Student: My starting design is an antibody Fv against a bacterial DUF4242 domain-containing protein.

Target: MAKPIYKVWFMNYKDPWYKLTTEEQNKLQKQVEESEKQVGGEYVMVCMSATEEWLAWGVVKYPDFESAQKHAENLFRMNWFDYVESKTYLGTEMPQA

Starting design: VH: EVQLQQSGAELVKPGASVKLSCTASGFTIKNYFLHWVKQRPEQGLEWIGRIFPSDGDTKYDPKFQGKATITADTSSNAAYLQLSSLTSEDTAVYFCARQRGSRFYWGQGTLVTVSS VL: DIVLTQSPASLAVSLGQRATISCRASESLNPFQLLGMHWYQQKPGQPPKLLIYRALFLASGIPTRFSGSGSRTDFTLTINPVEADDVATYYCQQTGGARVAFGGGTKLEIK

Backbone model:
Amino acid sequence: MAKPIYKVWFMNYKDPWYKLTTEEQNKLQKQVEESEKQVGGEYVMVCMSATEEWLAWGVVKYPDFESAQKHAENLFRMNWFDYVESKTYLGTEMPQA
Amino acid sequence: EVQLQQSGAELVKPGASVKLSCTASGFTIKNYFLHWVKQRPEQGLEWIGRIFPSDGDTKYDPKFQGKATITADTSSNAAYLQLSSLTSEDTAVYFCARQRGSRFYWGQGTLVTVSS
Amino acid sequence: DIVLTQSPASLAVSLGQRATISCRASESLNPFQLLGMHWYQQKPGQPPKLLIYRALFLASGIPTRFSGSGSRTDFTLTINPVEADDVATYYCQQTGGARVAFGGGTKLEIK
């Protein structure tokens, strides 16, 4: 059975995000959520940041590394990073002794 | 110290125009949305519009289309609000504000009094 | 476009008691739209001062007797206990996109 891959992500909206209408913002957000669902991504948690460095952070679980890669490719194709600054970390659960 | 310094109070006649200024110190305006907000005496806050100075992108509340014109001058590090065809309904305090993320950082406000 | 409706328009509260101010959005806000929900205090002759950001969190230097809560359409600012320094007008704000919305304001007085 393939090992799950966990992604920790932190995000801020860039200035171009604040030029979009609410409808355009909702469309982009929906596309991201649809991509996560398509690749089998599961939101483990989504948090509003209580400090000012980041707006939000969270954890997504993927069935395998290829699924995480496919989601990243979808984000690049939709120009997501024109609107969102992010920092991400990928890893697997620590093995049990 | 980061500050927005607004121009002084204005006393103007109906039908005239006025141009208010908002000068930044401690930061460069070209990298931030700058907003204008109206507050009539003893009334609430009304968003007028905003500008992104580096490309001049503006957005207005429909209520202020044709009434308000927002401009910016990056060389003088200032934004401007021009109000045309003044009436008594334009008597208000006008605030400028810098947006960083979703937060506003406010200037001190400028009182405009429209009086015959 | 999001319209914010505050209630009540004015509120008189005894010192030491709890004040509750409501802000209702014209449409349901998703969790990411909450990142742009803020509460301000304004005293006469002053610009608005940030109290609560992202609907829930205290701004720097704000006492813990102020708190924010809510989601979707209904948001609440609570002041408990009310002190004399809290006499002011309070506004909710939504700044999530190209437009900005303000609530109509709530004037707090000591009875």

How does it sit?

Tutor: Heavy F33 and F52 lie against the target helix carrying D15 and K19. Heavy D55 and D57 form salt bridges to target K19, and heavy R103 to target E52. Light L34, L35, R54 and F57 cover the target's strands around M48 and L55. Numbering runs sequentially along each chain. The structures and every shift in binding are computed, with no measurement to confirm them.

Student: What happens with heavy F to H at position 33 and light Q to N at position 33?

Tutor: Predicted affinity falls. Histidine hydrogen-bonds to target D15 but gives up phenylalanine's packing on Y18 and K19. Light N33 makes no steady contact, and light G96 and A98 lose their backbone hydrogen bonds.

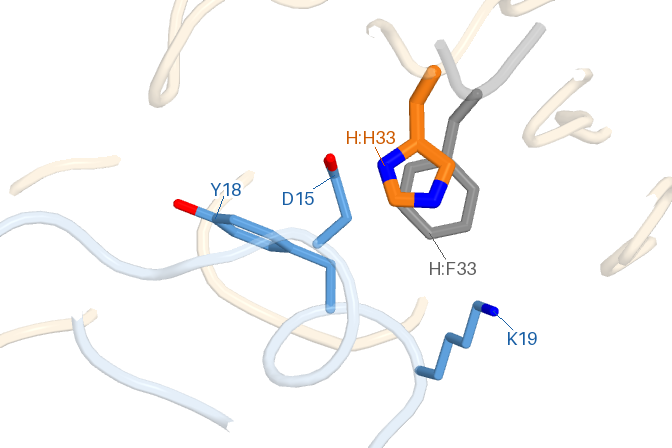
Heavy F to H at position 33 near target D15, Y18 and K19, with the old side chain gray, the new orange and the target blue. These views use one predicted model apiece and draw its polar contacts as dashes; the description keeps to bonds found in a majority of the models.

Student: And heavy F to I at position 33, light Y to D at position 53 and light G to I at position 96?

Tutor: This mutant ranks worse. Heavy I33 retains only target Y18, and light D53 drops the hydrogen bond to target A50's backbone. Light I96 trades target Q25 for Y13, W17 and Y18, apparently without compensating.

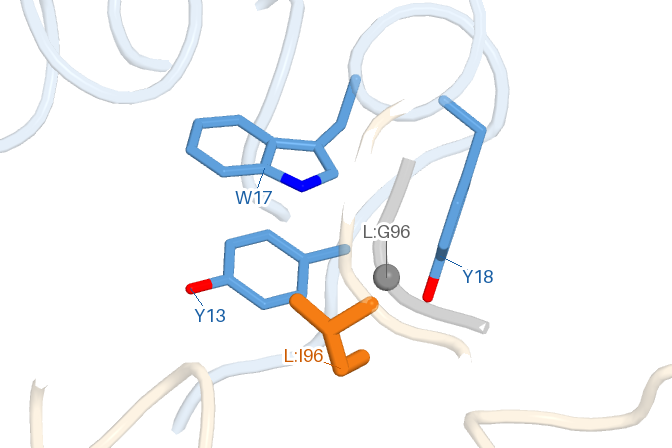
Light G to I at position 96, with target Y13, W17 and Y18.

Student: Light L to W at position 35?

Tutor: The modelled interaction gets weaker. Tryptophan keeps target M48 and L55 and adds M11, Y13 and A56, so the contacts don't explain it. Perhaps the bulky ring fits awkwardly.

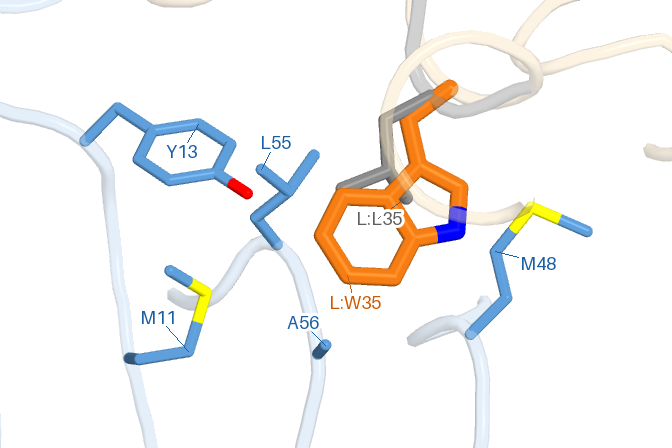
Light L to W at position 35, with target M11, Y13, M48, L55 and A56.

Student: Light F to Y at position 32, with light T to S at position 95?

Tutor: Predicted affinity is about level, so the template stays. Tyrosine keeps target Q29 and exchanges W9 for Y13, one aromatic neighbour for another. Serine, like threonine, only grazes target Y18.

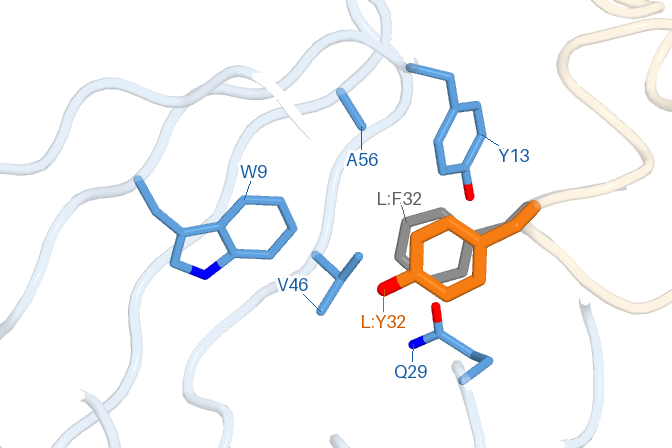
Light F to Y at position 32, with target W9, Y13, Q29, V46 and A56.

Student: How about heavy F to L at position 52, heavy R to I at position 103 and light L to D at position 35?

Tutor: The modelled interface deteriorates. Heavy L52 loses target D15 and hardly reaches K19, while uncharged I103 cannot pair with target E52. Light D35 hydrogen-bonds to target Y18 but leaves M48, bringing charge to a greasy patch. Any of these could contribute.

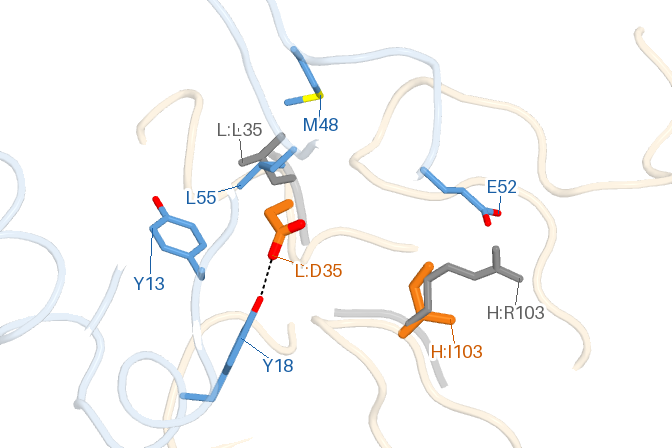
Light L to D at position 35 and heavy R to I at position 103, with target Y13, Y18, M48, E52 and L55.

Student: Light F to A at position 57?

Tutor: It is less likely to bind, by the model. The ring rested on target M48, S49 and A50, and alanine seems too short to replace it. Light Y53 also loses its hydrogen bond.

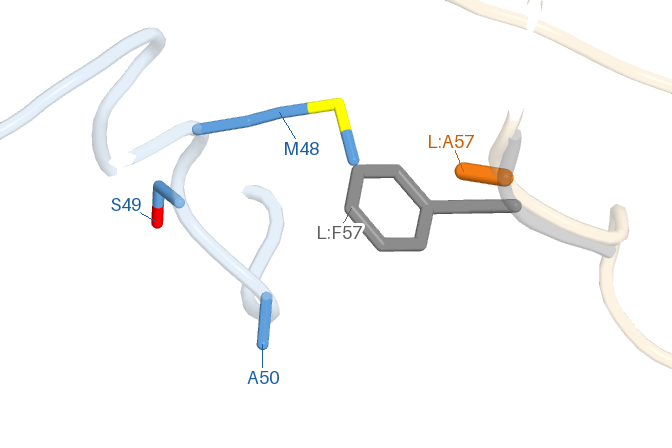
Light F to A at position 57, with target M48, S49 and A50.

Student: Heavy D to S at position 55, light R to W at position 54 and light T to N at position 95?

Tutor: Predicted affinity falls sharply. No reliable pose emerges, so the new contacts are unknown. The swaps remove the aspartate paired with target K19 and the arginine bonded to the backbone of target S49, T51 and W54.

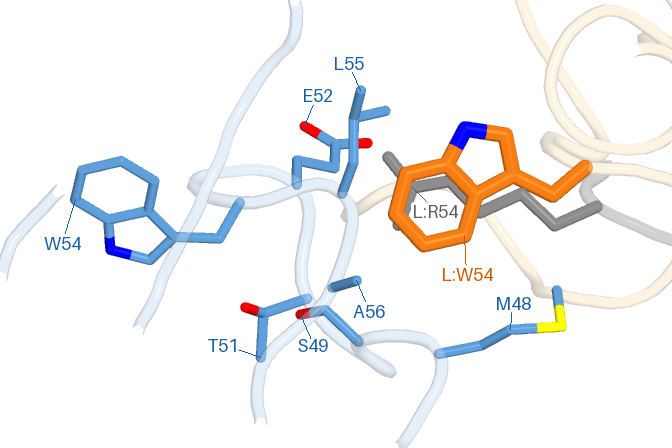
Light R to W at position 54, with target M48, S49, T51, E52, W54, L55 and A56.

Student: Heavy D to E at position 57 and light A to P at position 98?

Tutor: The mutant ranks worse. Glutamate preserves the salt bridge to target K19, making proline the likelier cause. It packs on target L20 and T21 but has no backbone NH, and alanine's backbone bonds with target Y18 and L20 disappear.

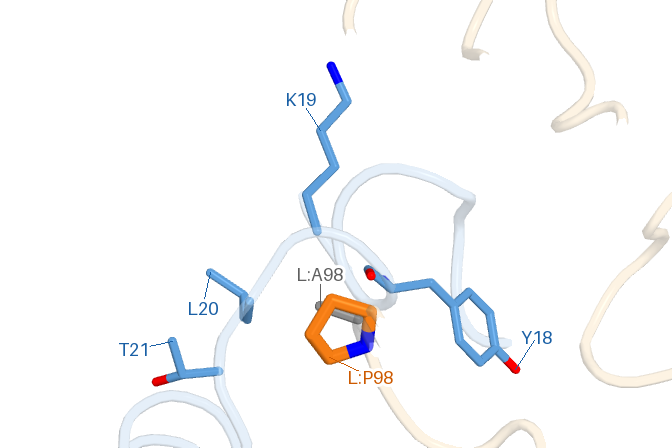
Light A to P at position 98, with target Y18, K19, L20 and T21.

Student: What about heavy D to V at position 55 and light Y to T at position 53?

Tutor: The modelled interaction gets much weaker, and the placement is uncertain. Valine cannot form the salt bridge to target K19, and threonine is probably too short to reach target A50 as tyrosine does.

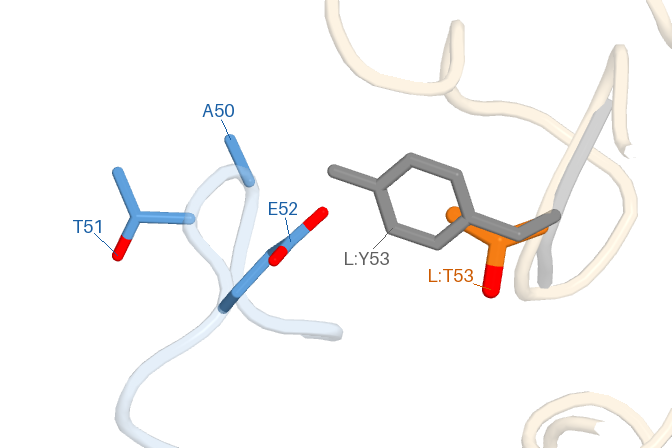
Light Y to T at position 53, with target A50, T51 and E52.

Student: Heavy R to W at position 50, with light R to T at position 54?

Tutor: It ranks about the same, leaving the template in place. Light T54 packs on target M48 but loses arginine's backbone bonds. Heavy W50 packs on target K19, which the old side chain only brushed, so gain and loss may cancel.

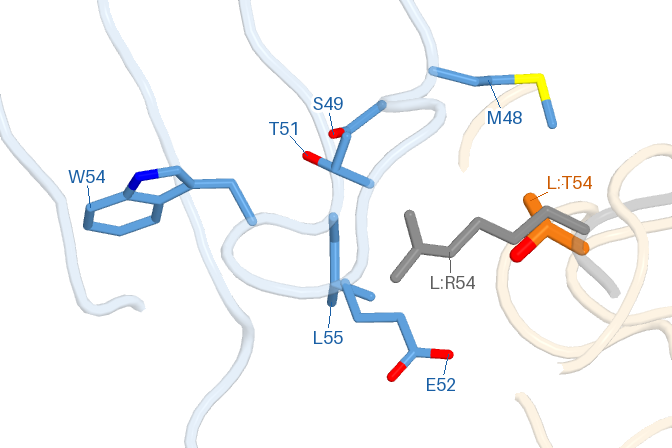
Light R to T at position 54, with target M48, S49, T51, E52, W54 and L55.

Student: Heavy R to E at position 50?

Tutor: It is far less likely to bind, by the model, which finds no convincing pose. Arginine's faint contact with target Y18 and K19 doesn't explain that. Tryptophan is tolerated in the previous pair, so the trouble may be extra negative charge near heavy D55 and D57.

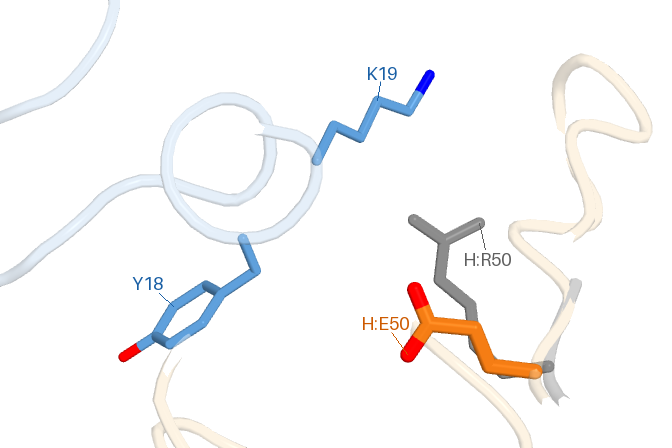
Heavy R to E at position 50, with target Y18 and K19.

Student: Light F to W at position 32?

Tutor: Predicted affinity rises. The larger ring keeps target W9 and Q29 and also reaches V46, probably covering more hydrophobic surface. This becomes the template.

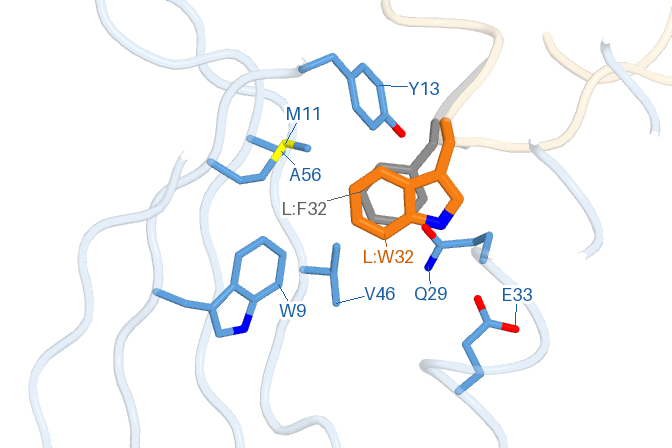
Light F to W at position 32, with target W9, M11, Y13, Q29, E33, V46 and A56.

Student: Heavy F to Y at position 52, heavy R to K at position 103 and light G to S at position 97?

Tutor: The modelled interface improves, and all three carry forward. Tyrosine keeps the packing on target D15 and K19 and adds a hydrogen bond to D15. Lysine maintains the salt bridge to target E52, while serine makes only glancing contacts. The new bond may help, but no swap is isolated.

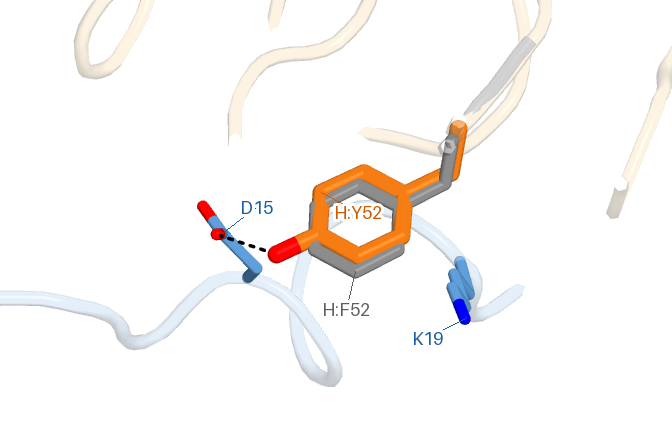
Heavy F to Y at position 52, with target D15 and K19.

Student: Now heavy Y to F at position 52, D to S at position 55 and G to A at position 101?

Tutor: This ranks far worse. The hydrogen bond to target D15 goes, as do the salt bridges from heavy D55 and D57 to target K19. Alanine's new packing on target L55 apparently cannot make up for that.

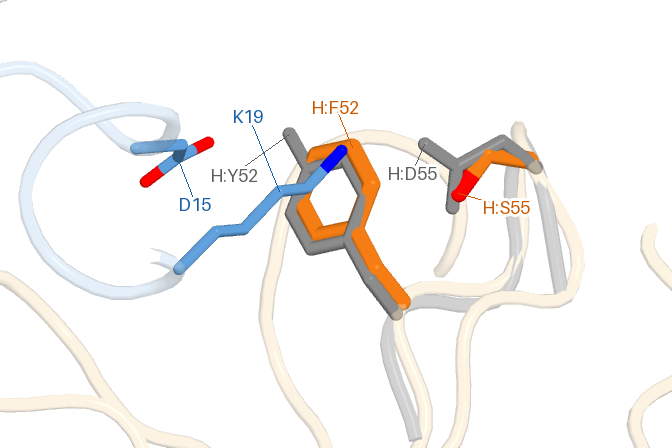
Heavy Y to F at position 52 and D to S at position 55, with target D15 and K19.

Student: Heavy S to T at position 102, light F to Y at position 57 and light G to T at position 96?

Tutor: Predicted affinity falls. Heavy T102 gains packing on target Y18, light Y57 adds a bond to target M48's backbone, and light T96 keeps target Q25. Light L34 and A98 lose packing, but the cause is unclear.

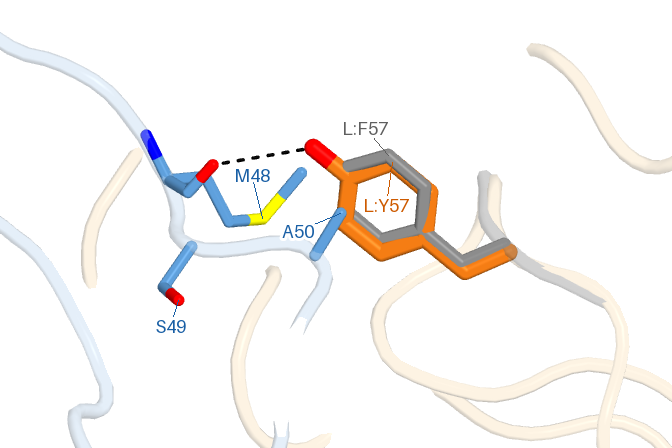
Light F to Y at position 57, with target M48, S49 and A50.

Student: Heavy F to V at position 33 and light L to T at position 35?

Tutor: The modelled interaction gets weaker. Threonine retains target M48 and L55. Valine gains a backbone bond to target D15 but loses Y18 and K19. Heavy Y52 also leaves D15, and heavy D57 loses its salt bridge, suggesting the ring supports its neighbours.

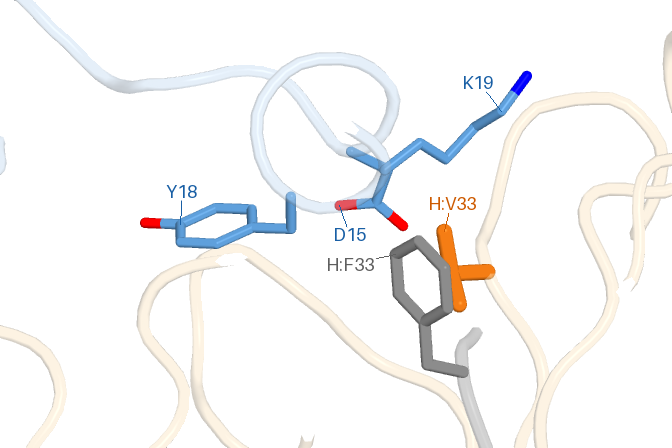
Heavy F to V at position 33, with target D15, Y18 and K19.

Student: Heavy G to R at position 101 and light T to A at position 95?

Tutor: It is more likely to bind, by the model, and becomes the template despite losing heavy D57's salt bridge. Where glycine skimmed target Y18, arginine packs on N12, Y18 and L55 and hydrogen-bonds to E52's backbone. Light A95 only brushes target Y18, so arginine is the plausible contributor, though the pair isn't separated.

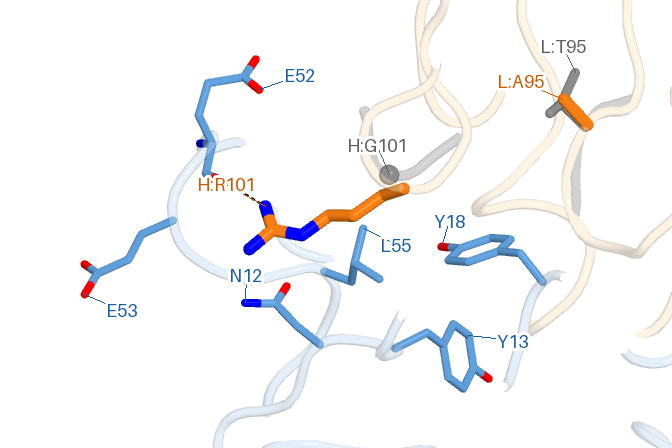
Heavy G to R at position 101 and light T to A at position 95, with target N12, Y13, Y18, E52, E53 and L55.

Student: Which design is best overall?

Tutor: That one, with heavy Y52, R101 and K103 and light W32, A95 and S97. It ranks far better than the start, with a confidently predicted interface.

Final design: VH: EVQLQQSGAELVKPGASVKLSCTASGFTIKNYFLHWVKQRPEQGLEWIGRIYPSDGDTKYDPKFQGKATITADTSSNAAYLQLSSLTSEDTAVYFCARQRRSKFYWGQGTLVTVSS VL: DIVLTQSPASLAVSLGQRATISCRASESLNPWQLLGMHWYQQKPGQPPKLLIYRALFLASGIPTRFSGSGSRTDFTLTINPVEADDVATYYCQQAGSARVAFGGGTKLEIK

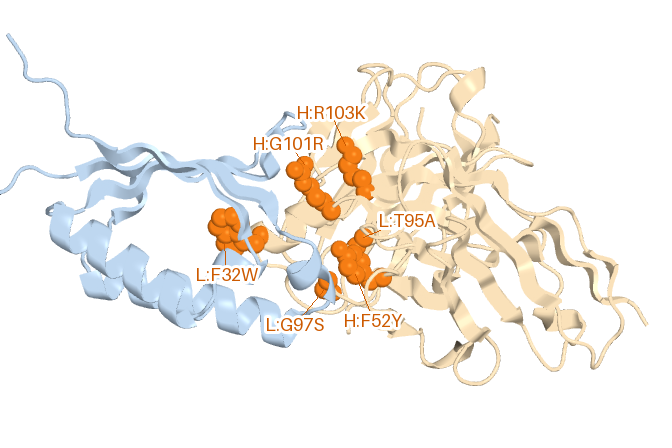
The final complex, with the target pale blue, the binder pale orange and side chains that differ from the start as orange spheres.

Student: So what does this target want?

Tutor: The predictions favor large rings at light 32 and 57, tryptophan for target W9 and V46 and phenylalanine for target M48 to A50, with a moderate hydrophobe such as leucine at light 35. Target D15, Y18 and K19 appear to suit heavy F33, Y52 and D55. Around target E52, the favored design has a positive charge at heavy 103 and a long arginine at heavy 101. It also keeps backbone-directed hydrogen bonds from light Y53, R54, G96 and A98, although R54 can be replaced in one pairing.

The predictions argue against glutamate at heavy 50, tryptophan at light 35 and alanine at light 57. Evidence from combined swaps also discourages proline at light 98, shrinking heavy F33 and especially removing heavy D55's charge, since every mutant lacking it ranks far worse.